Designing a minibinder against a thioredoxin-like protein from Hymenochaetales

A binder for this thioredoxin-like protein from Hymenochaetales faced a mixed chemical problem. The site offered loops bearing aromatic and aliphatic side chains, interspersed with backbone groups and flanked by polar and charged residues. Burying nonpolar surface is generally favorable, but burying a polar group costs energy unless a new partner replaces the water it loses. A helical minibinder of 91 residues had to meet both demands.

Target sequence: MFKSFLRSRPTVSIFHHPSSPQSDRALELLRSSLTAPYPPGEPNACPLEYDLEVVESSPPNPDQMQTIQSYLPKSQSLASAFVSAHPSAPSAAEQPQNPTELSDLAKKNLNAVKWPIVVDWMGGRASIGDVDGVKRMLDAIKSESGGTNC

Starting binder sequence: SRFEREVREKRRVLEKFEEYGIKDEILDEAYEYLDQIAEIAELLASGKAGGEEREELEEGLAYARRAFPMLVLKLKERLEKRIEEVKAAQQ

Here is the predicted structure of the unmutated complex.
Amino acid sequence: MFKSFLRSRPTVSIFHHPSSPQSDRALELLRSSLTAPYPPGEPNACPLEYDLEVVESSPPNPDQMQTIQSYLPKSQSLASAFVSAHPSAPSAAEQPQNPTELSDLAKKNLNAVKWPIVVDWMGGRASIGDVDGVKRMLDAIKSESGGTNC
Amino acid sequence: SRFEREVREKRRVLEKFEEYGIKDEILDEAYEYLDQIAEIAELLASGKAGGEEREELEEGLAYARRAFPMLVLKLKERLEKRIEEVKAAQQ
Repeated sequence: MFKSFLRSRPTVSIFHHPSSPQSDRALELLRSSLTAPYPPGEPNACPLEYDLEVVESSPPNPDQMQTIQSYLPKSQSLASAFVSAHPSAPSAAEQPQNPTELSDLAKKNLNAVKWPIVVDWMGGRASIGDVDGVKRMLDAIKSESGGTNC
Repeated sequence: SRFEREVREKRRVLEKFEEYGIKDEILDEAYEYLDQIAEIAELLASGKAGGEEREELEEGLAYARRAFPMLVLKLKERLEKRIEEVKAAQQ
């Protein structure tokens, strides 16, 4: 019989854009999950336990972009996952071809990519421009912690 | 096997942190993940696990392989802090 797998305290990064309302909502959700009962409205729920890194107005670096892509469905391209619909974003002919080009694009033009980018590095999950995805990530973190009540 | 080489190489990385005087819970946890990788890799290679059990082992292996580099990053931060403390004490 194999014993229970080792689990560590999760590390979650949010790549936050202060001018994005979705990014603000995601950050608020992440912070409240650490200080108030999660899920909200459950009287015996505990706050979640994980390390939160907030990265302001800076995209993931190329190695991080590659890692985040590996957490996404294999059929999803870098462009479809990360490139925004903003008018200043590259046209179809000029989409980034690799994580380095994507990271460089985001550094040159913050509006060219979706925000926020939220990553659970140990759980292997990413949510890109999707606050509901962050909620699902936090639900998974709760489930993996054994669902202990306070 | 390839996992045996992976584990040996990663163990050498941890041993270097010990040589620099890092002895804490993060280092102990990192060693435990290497043991878990080796154990799961051996179980998968044996061919005895199938179906849902095999999927759980594969998931556990993937998790351990994601967790290890995060712990190494934390160890690097601890080492940098220790180096700065040594420098301050020499002044």

Every structure here was predicted, and every binding outcome was inferred from those predictions rather than measured. Each design was made from, and compared with, the best one so far, called the baseline.

Design 1. The edit I26T replaced an isoleucine in binder helix 2 that had no consistent contact with the target. The predicted verdict on this variant was strongly detrimental, and the starting binder remained the baseline. The variant could not be placed on the target with confidence. Direct contacts did not explain the loss, though a smaller, more polar side chain may have weakened the binder's own packing.

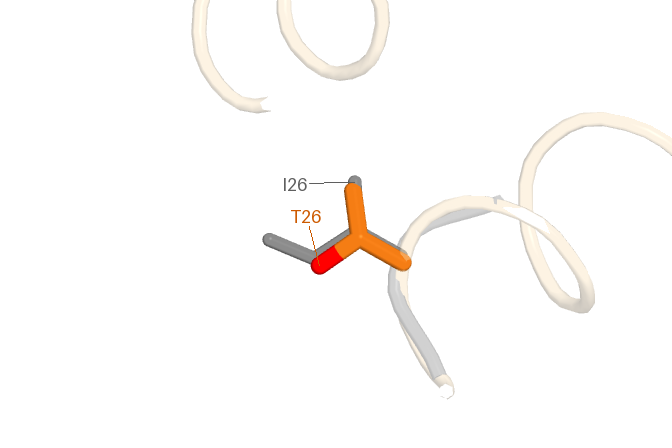
I26T is laid onto the baseline pose, with the old side chain gray and the new one orange; target residues, blue in close-ups, are too distant to be drawn here. Here and below, any dashes link polar atoms that lie close in one sampled model; the discussion ignores those that don't recur across predictions.

Design 2. Y33G and R66G removed two binder side chains together. Y33, in helix 2, had rested against target L6 and S8 and hydrogen-bonded to S8. R66, in helix 3, had lain against target Y71, M122 and G124 and hydrogen-bonded to the backbone of M122 and G123. The model suggested that the pair left affinity far lower than before, and neither edit was kept. No reliable binding arrangement emerged. Glycine both removes contact surface and loosens helices, so either edit could have been responsible.

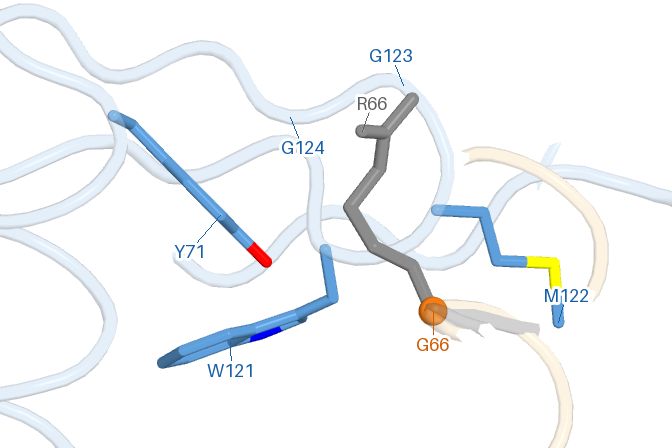
R66G is laid onto the baseline pose beside target Y71, W121, M122, G123 and G124.

Design 3. M70F changed a methionine in binder helix 3 that had packed against target T11, W121 and M122. The upshot for this variant was better predicted binding, and it became the baseline. F70 met the same target residues, so its broad, rigid ring probably filled that largely nonpolar patch better than the flexible methionine had. Elsewhere, binder E59 gained a salt bridge to target R7, and binder L73 settled against target D63 and Q64. Binder R66 lost its contacts with target Y71 and G124 and its hydrogen bond to G123.

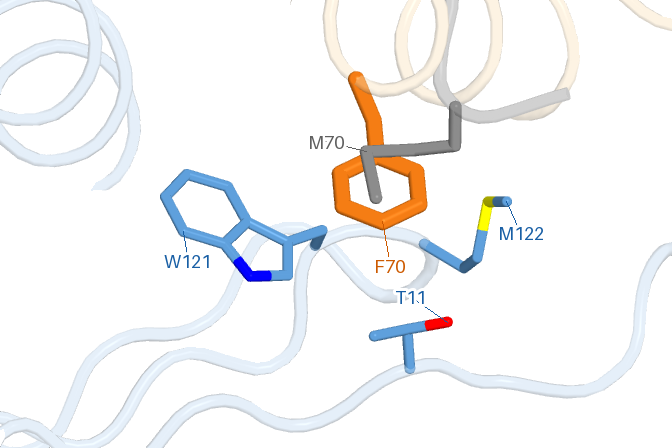
M70F is shown with target T11, W121 and M122.

Design 4. R66V replaced the helix 3 arginine, which now hydrogen-bonded to the backbone of target M122 and lay against G123. The computed verdict was strongly detrimental, so the baseline stood. The prediction gave no trustworthy placement for the binder. Valine's short side chain cannot donate a hydrogen bond, which suggested that this target loop needed the reach and polar tip of arginine.

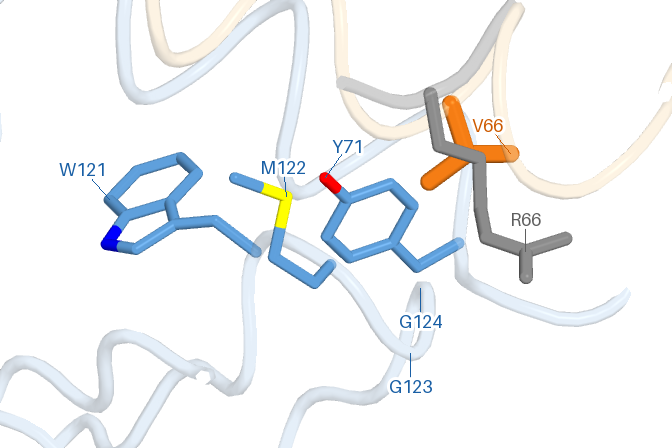
R66V is overlaid on the baseline pose with target Y71, W121, M122, G123 and G124.

Design 5. Q36A shortened a glutamine in binder helix 2 that had touched target F5 and L6 and hydrogen-bonded to the L6 backbone. The model put affinity far lower than before, and the edit was dropped. A36 retained only the packing against L6, while binder Y33 picked up a hydrogen bond to that residue's backbone. This apparently did not replace glutamine's double service of covering nonpolar side chains and pairing with the main chain.

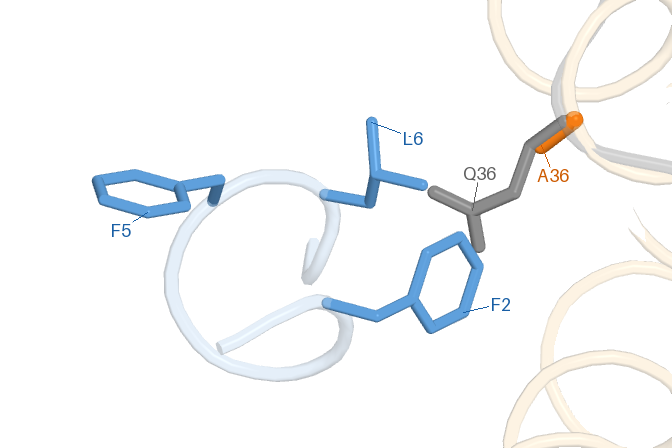
Q36A is shown with target F2, F5 and L6.

Design 6. E80R reversed a charge in binder helix 3, where the glutamate had made no lasting target contact. In short, the variant was predicted to bind about the same, and the baseline was retained. R80 only grazed target N61 and D63. Arginine can pair with aspartate, but so marginal an approach probably offered little.

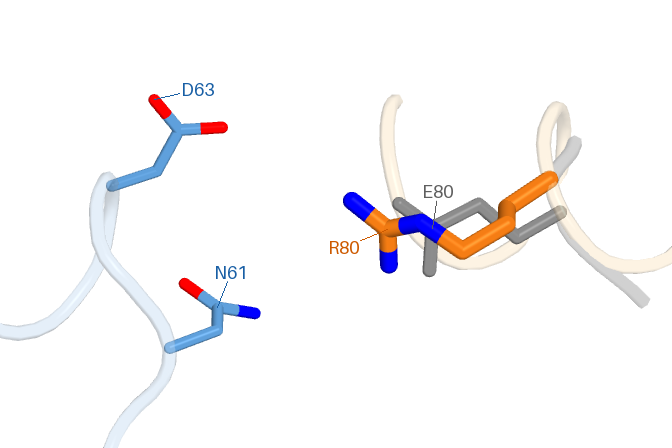
E80R is shown with target N61 and D63.

Design 7. K76F replaced a lysine in binder helix 3 that had formed a salt bridge with target D63. Once modelled, the variant was judged much worse and was set aside. F76 found no stable partner on the target. The likely cost was the lost charge pair, for which a nonpolar ring is a poor substitute next to a carboxylate.

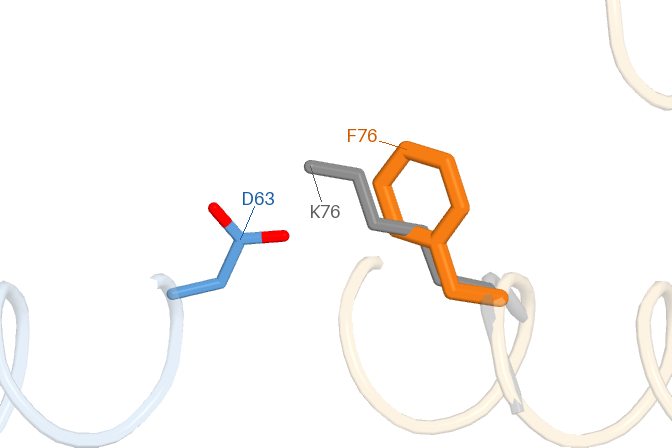
K76F is shown with target D63.

Design 8. Q36A was combined with A62G. Binder Q36 had contacted target F5 and L6, including the L6 backbone, whereas A62 in binder helix 3 had no regular target partner. The model indicated that the two edits left affinity far lower, and both were discarded. A36 merely brushed target F2 and F5, and G62 stayed out of steady contact. Binder Y63 and L73 gained packing against target L6 and T67, respectively, but binder E29 and Y33 each lost a hydrogen bond to target S8. Since Q36A alone had already fared very badly, the contribution of A62G remained unclear.

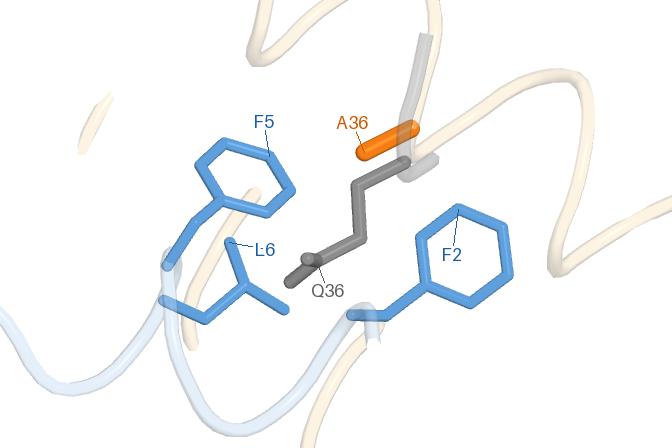
The Q36A edit of this pair is shown with target F2, F5 and L6.

Design 9. F70D put aspartate in place of the helix 3 ring that had rested on target T11, W121 and M122. The upshot was far weaker predicted binding, so F70 stayed. The model could not settle on a dependable complex. The edit presumably both removed nonpolar packing and brought a charge to a patch where shedding water would be costly.

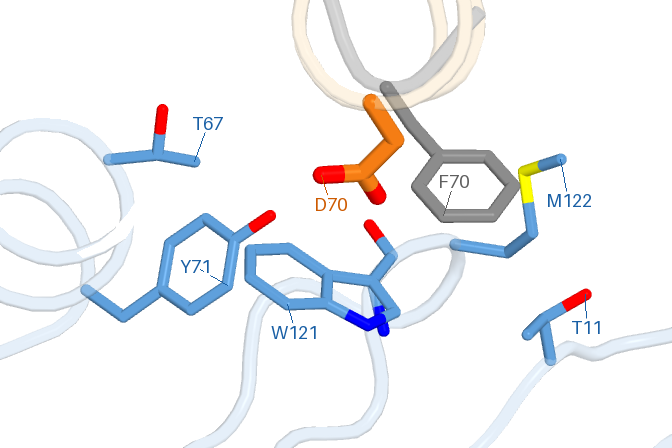
F70D is laid onto the baseline pose among target T11, T67, Y71, W121 and M122.

Design 10. Y33L and Y63Q replaced two binder tyrosines. Y33 had packed against target L6 and hydrogen-bonded to S8, while Y63, in helix 3, had packed against target R7 and M122 and bonded to the S8 backbone. The predicted verdict was strongly detrimental, and the baseline held. The binder shifted on the target. L33 scarcely reached L6, and Q63 now met target F2 and L6 and hydrogen-bonded to S4 and E144. Binder E59 and R66 gained contacts, but Q36 lost its hold on target F5 and L6. The new contacts apparently did not make up for the old arrangement, though neither edit could be blamed separately.

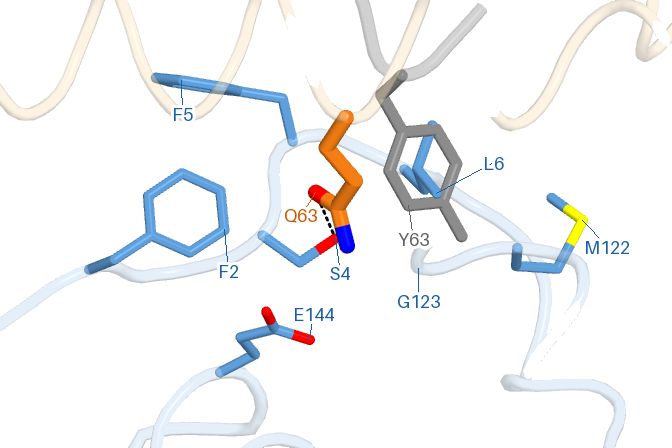
Y63Q is shown with target F2, S4, F5, L6, M122, G123 and E144.

Design 11. E39N and I40R altered neighbors in binder helix 2. In this baseline E39 had no persistent target contact, and I40 only skimmed target F5. The model suggested that affinity ended far lower than before, and the pair was not kept. N39 remained without a steady partner and R40 packed against F5, but binder Q36 lost its hydrogen bond to the target L6 backbone. A long, charged side chain beside the aromatic ring may have disturbed that loop, although a role for E39N could not be excluded.

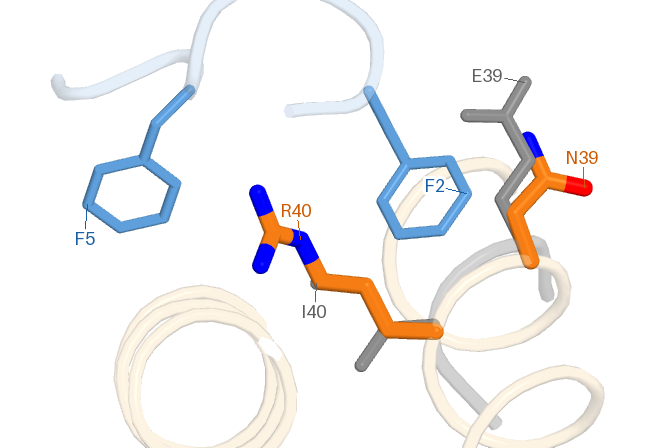
I40R and E39N are shown with target F2 and F5.

Design 12. Y33R changed the helix 2 tyrosine that had lain against target L6 and hydrogen-bonded to both the side chain and backbone of S8. Put simply, the variant was expected to bind worse, and tyrosine stayed. R33 hydrogen-bonded to S8 and the L6 backbone but did not pack against L6. Binder Q36 also lost its contact with target F5 and its bond to the L6 backbone. Hydrogen bonding at position 33 thus seemed insufficient without the ring.

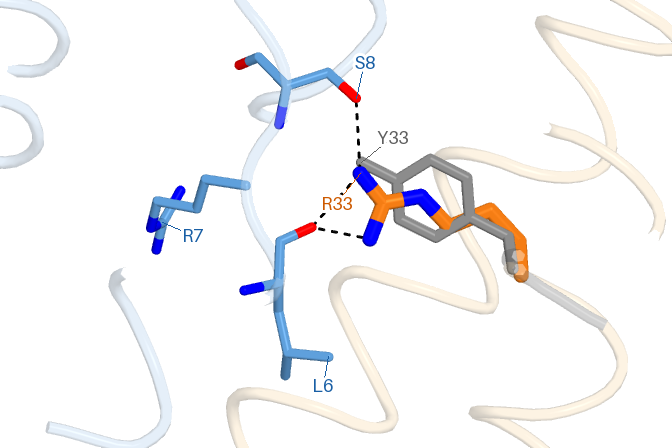
Y33R is shown with target L6, R7 and S8.

Design 13. K16E, in binder helix 1, came with P69T, in helix 3; neither original residue had steadily touched the target. The computed verdict was beneficial, and both edits joined M70F in the new baseline. E16 still lacked a target partner, and T69 just grazed target T67. Elsewhere, binder Q36 gained a hydrogen bond to the target S4 backbone, binder E56 met target F5, and binder R66 regained target Y71. Proline interrupts helical hydrogen bonding, so its removal may have let helix 3 sit better. The charge reversal could also have helped, and neither edit was tested alone.

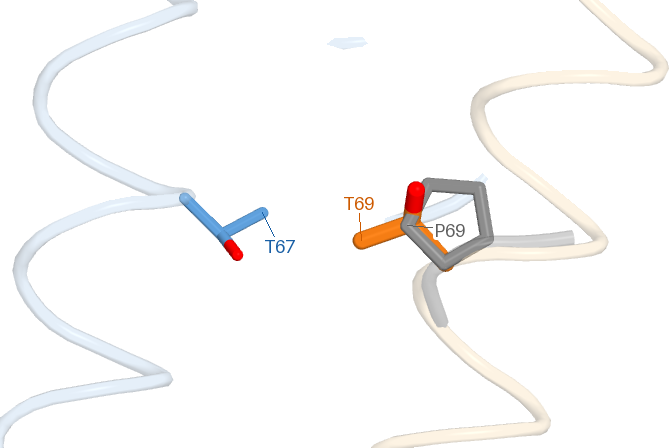
P69T is shown with target T67.

Design 14. F70L exchanged the binder's ring against target T11, W121 and M122 for a branched aliphatic group. The model suggested that this left affinity lower than before, and F70 was retained. L70 reached the same target residues, but binder E56 lost target F5, and binder K74 lost a salt bridge to target E53. Leucine suited the patch chemically, yet probably filled it less completely.

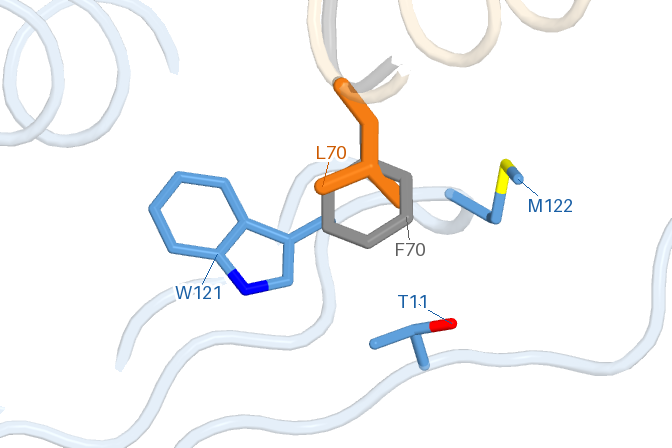
F70L is shown with target T11, W121 and M122.

Design 15. I40L replaced the helix 2 isoleucine, which by now packed against both target F2 and F5. The upshot was about the same predicted binding, so the baseline did not change. L40 contacted both rings as well. This position seemed to accept either branching pattern in a nonpolar side chain of that size.

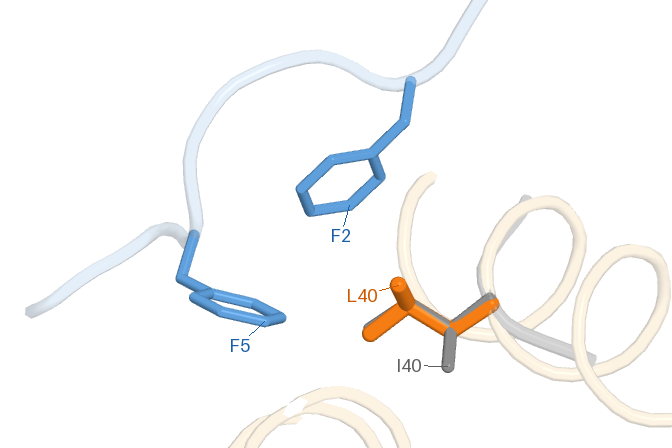
I40L is shown with target F2 and F5.

Design 16. F70Q introduced a neutral amide where the binder's phenylalanine had met target T11, W121 and M122. The modelled verdict was strongly detrimental, and the edit was rejected. The binder adopted a different pose, in which Q70 had no sustained target contact. Together with F70D, this suggested that the patch disfavored polar side chains even when they carried no charge.

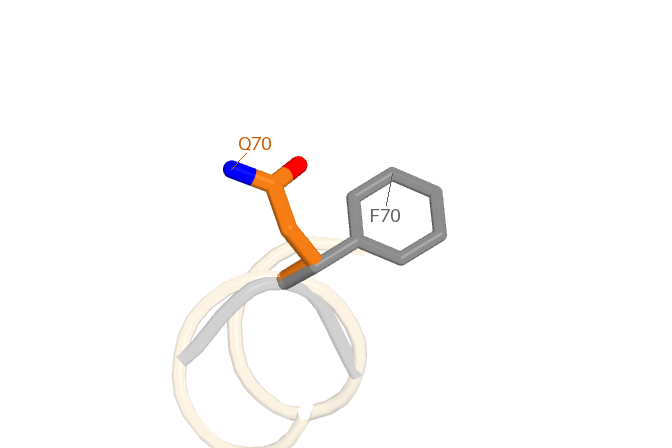
F70Q is shown with the old binder laid onto the new pose, and no target residue near enough to draw.

Design 17. Y33F removed the hydroxyl from the helix 2 tyrosine that had packed against target L6 and hydrogen-bonded to S8. The model suggested that affinity stayed about where it was, and the baseline kept tyrosine. F33 preserved the L6 packing without the bonds to S8. Set beside Y33R, this implied that the ring mattered more than the hydroxyl.

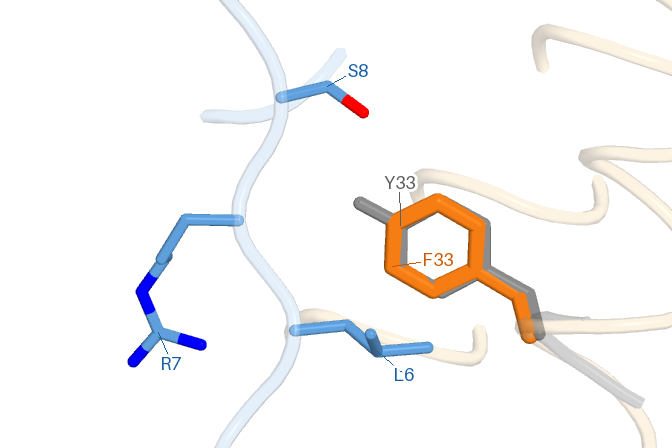
Y33F is shown with target L6, R7 and S8.

The best overall was design 13, carrying K16E, P69T and M70F. It was predicted to bind far better than the starting binder, and its interface was modelled with confidence.

Final binder sequence: SRFEREVREKRRVLEEFEEYGIKDEILDEAYEYLDQIAEIAELLASGKAGGEEREELEEGLAYARRAFTFLVLKLKERLEKRIEEVKAAQQ

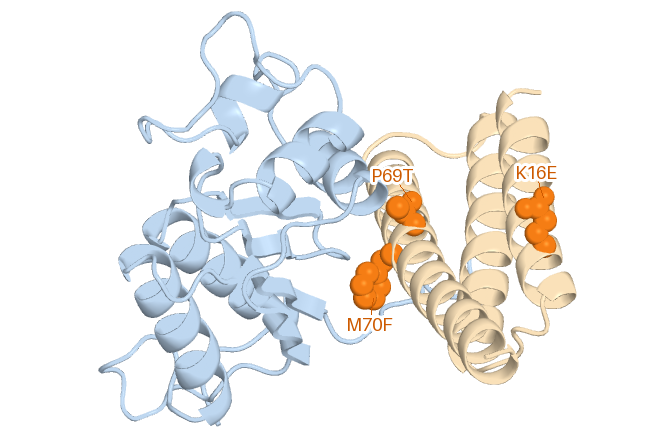
The whole final complex is shown with the target pale blue, the binder pale orange and the side chains that differ from the start as orange spheres.

On binder helix 3, the predictions favored a large nonpolar side chain at position 70, against target T11, W121 and M122. Phenylalanine outperformed methionine and leucine, while aspartate and glutamine fared very poorly. Nearby, they favored arginine at 66, reaching the target M122 backbone, and lysine at 76, pairing with target D63. Binder Y63 bridged target R7, S8 and M122, but was never edited alone. Likewise, binder T69 and E16 were supported only as a pair.

On helix 2, the predictions favored glutamine at 36 to engage the backbone and side chains of the target's N-terminal loop, an aromatic ring at 33 against target L6, and isoleucine or leucine at 40 against target F2 and F5. They argued against shortening the side chains at 36 and 66, trading nonpolar packing for charge, and assuming that a binder residue outside the interface, such as I26, was free to change.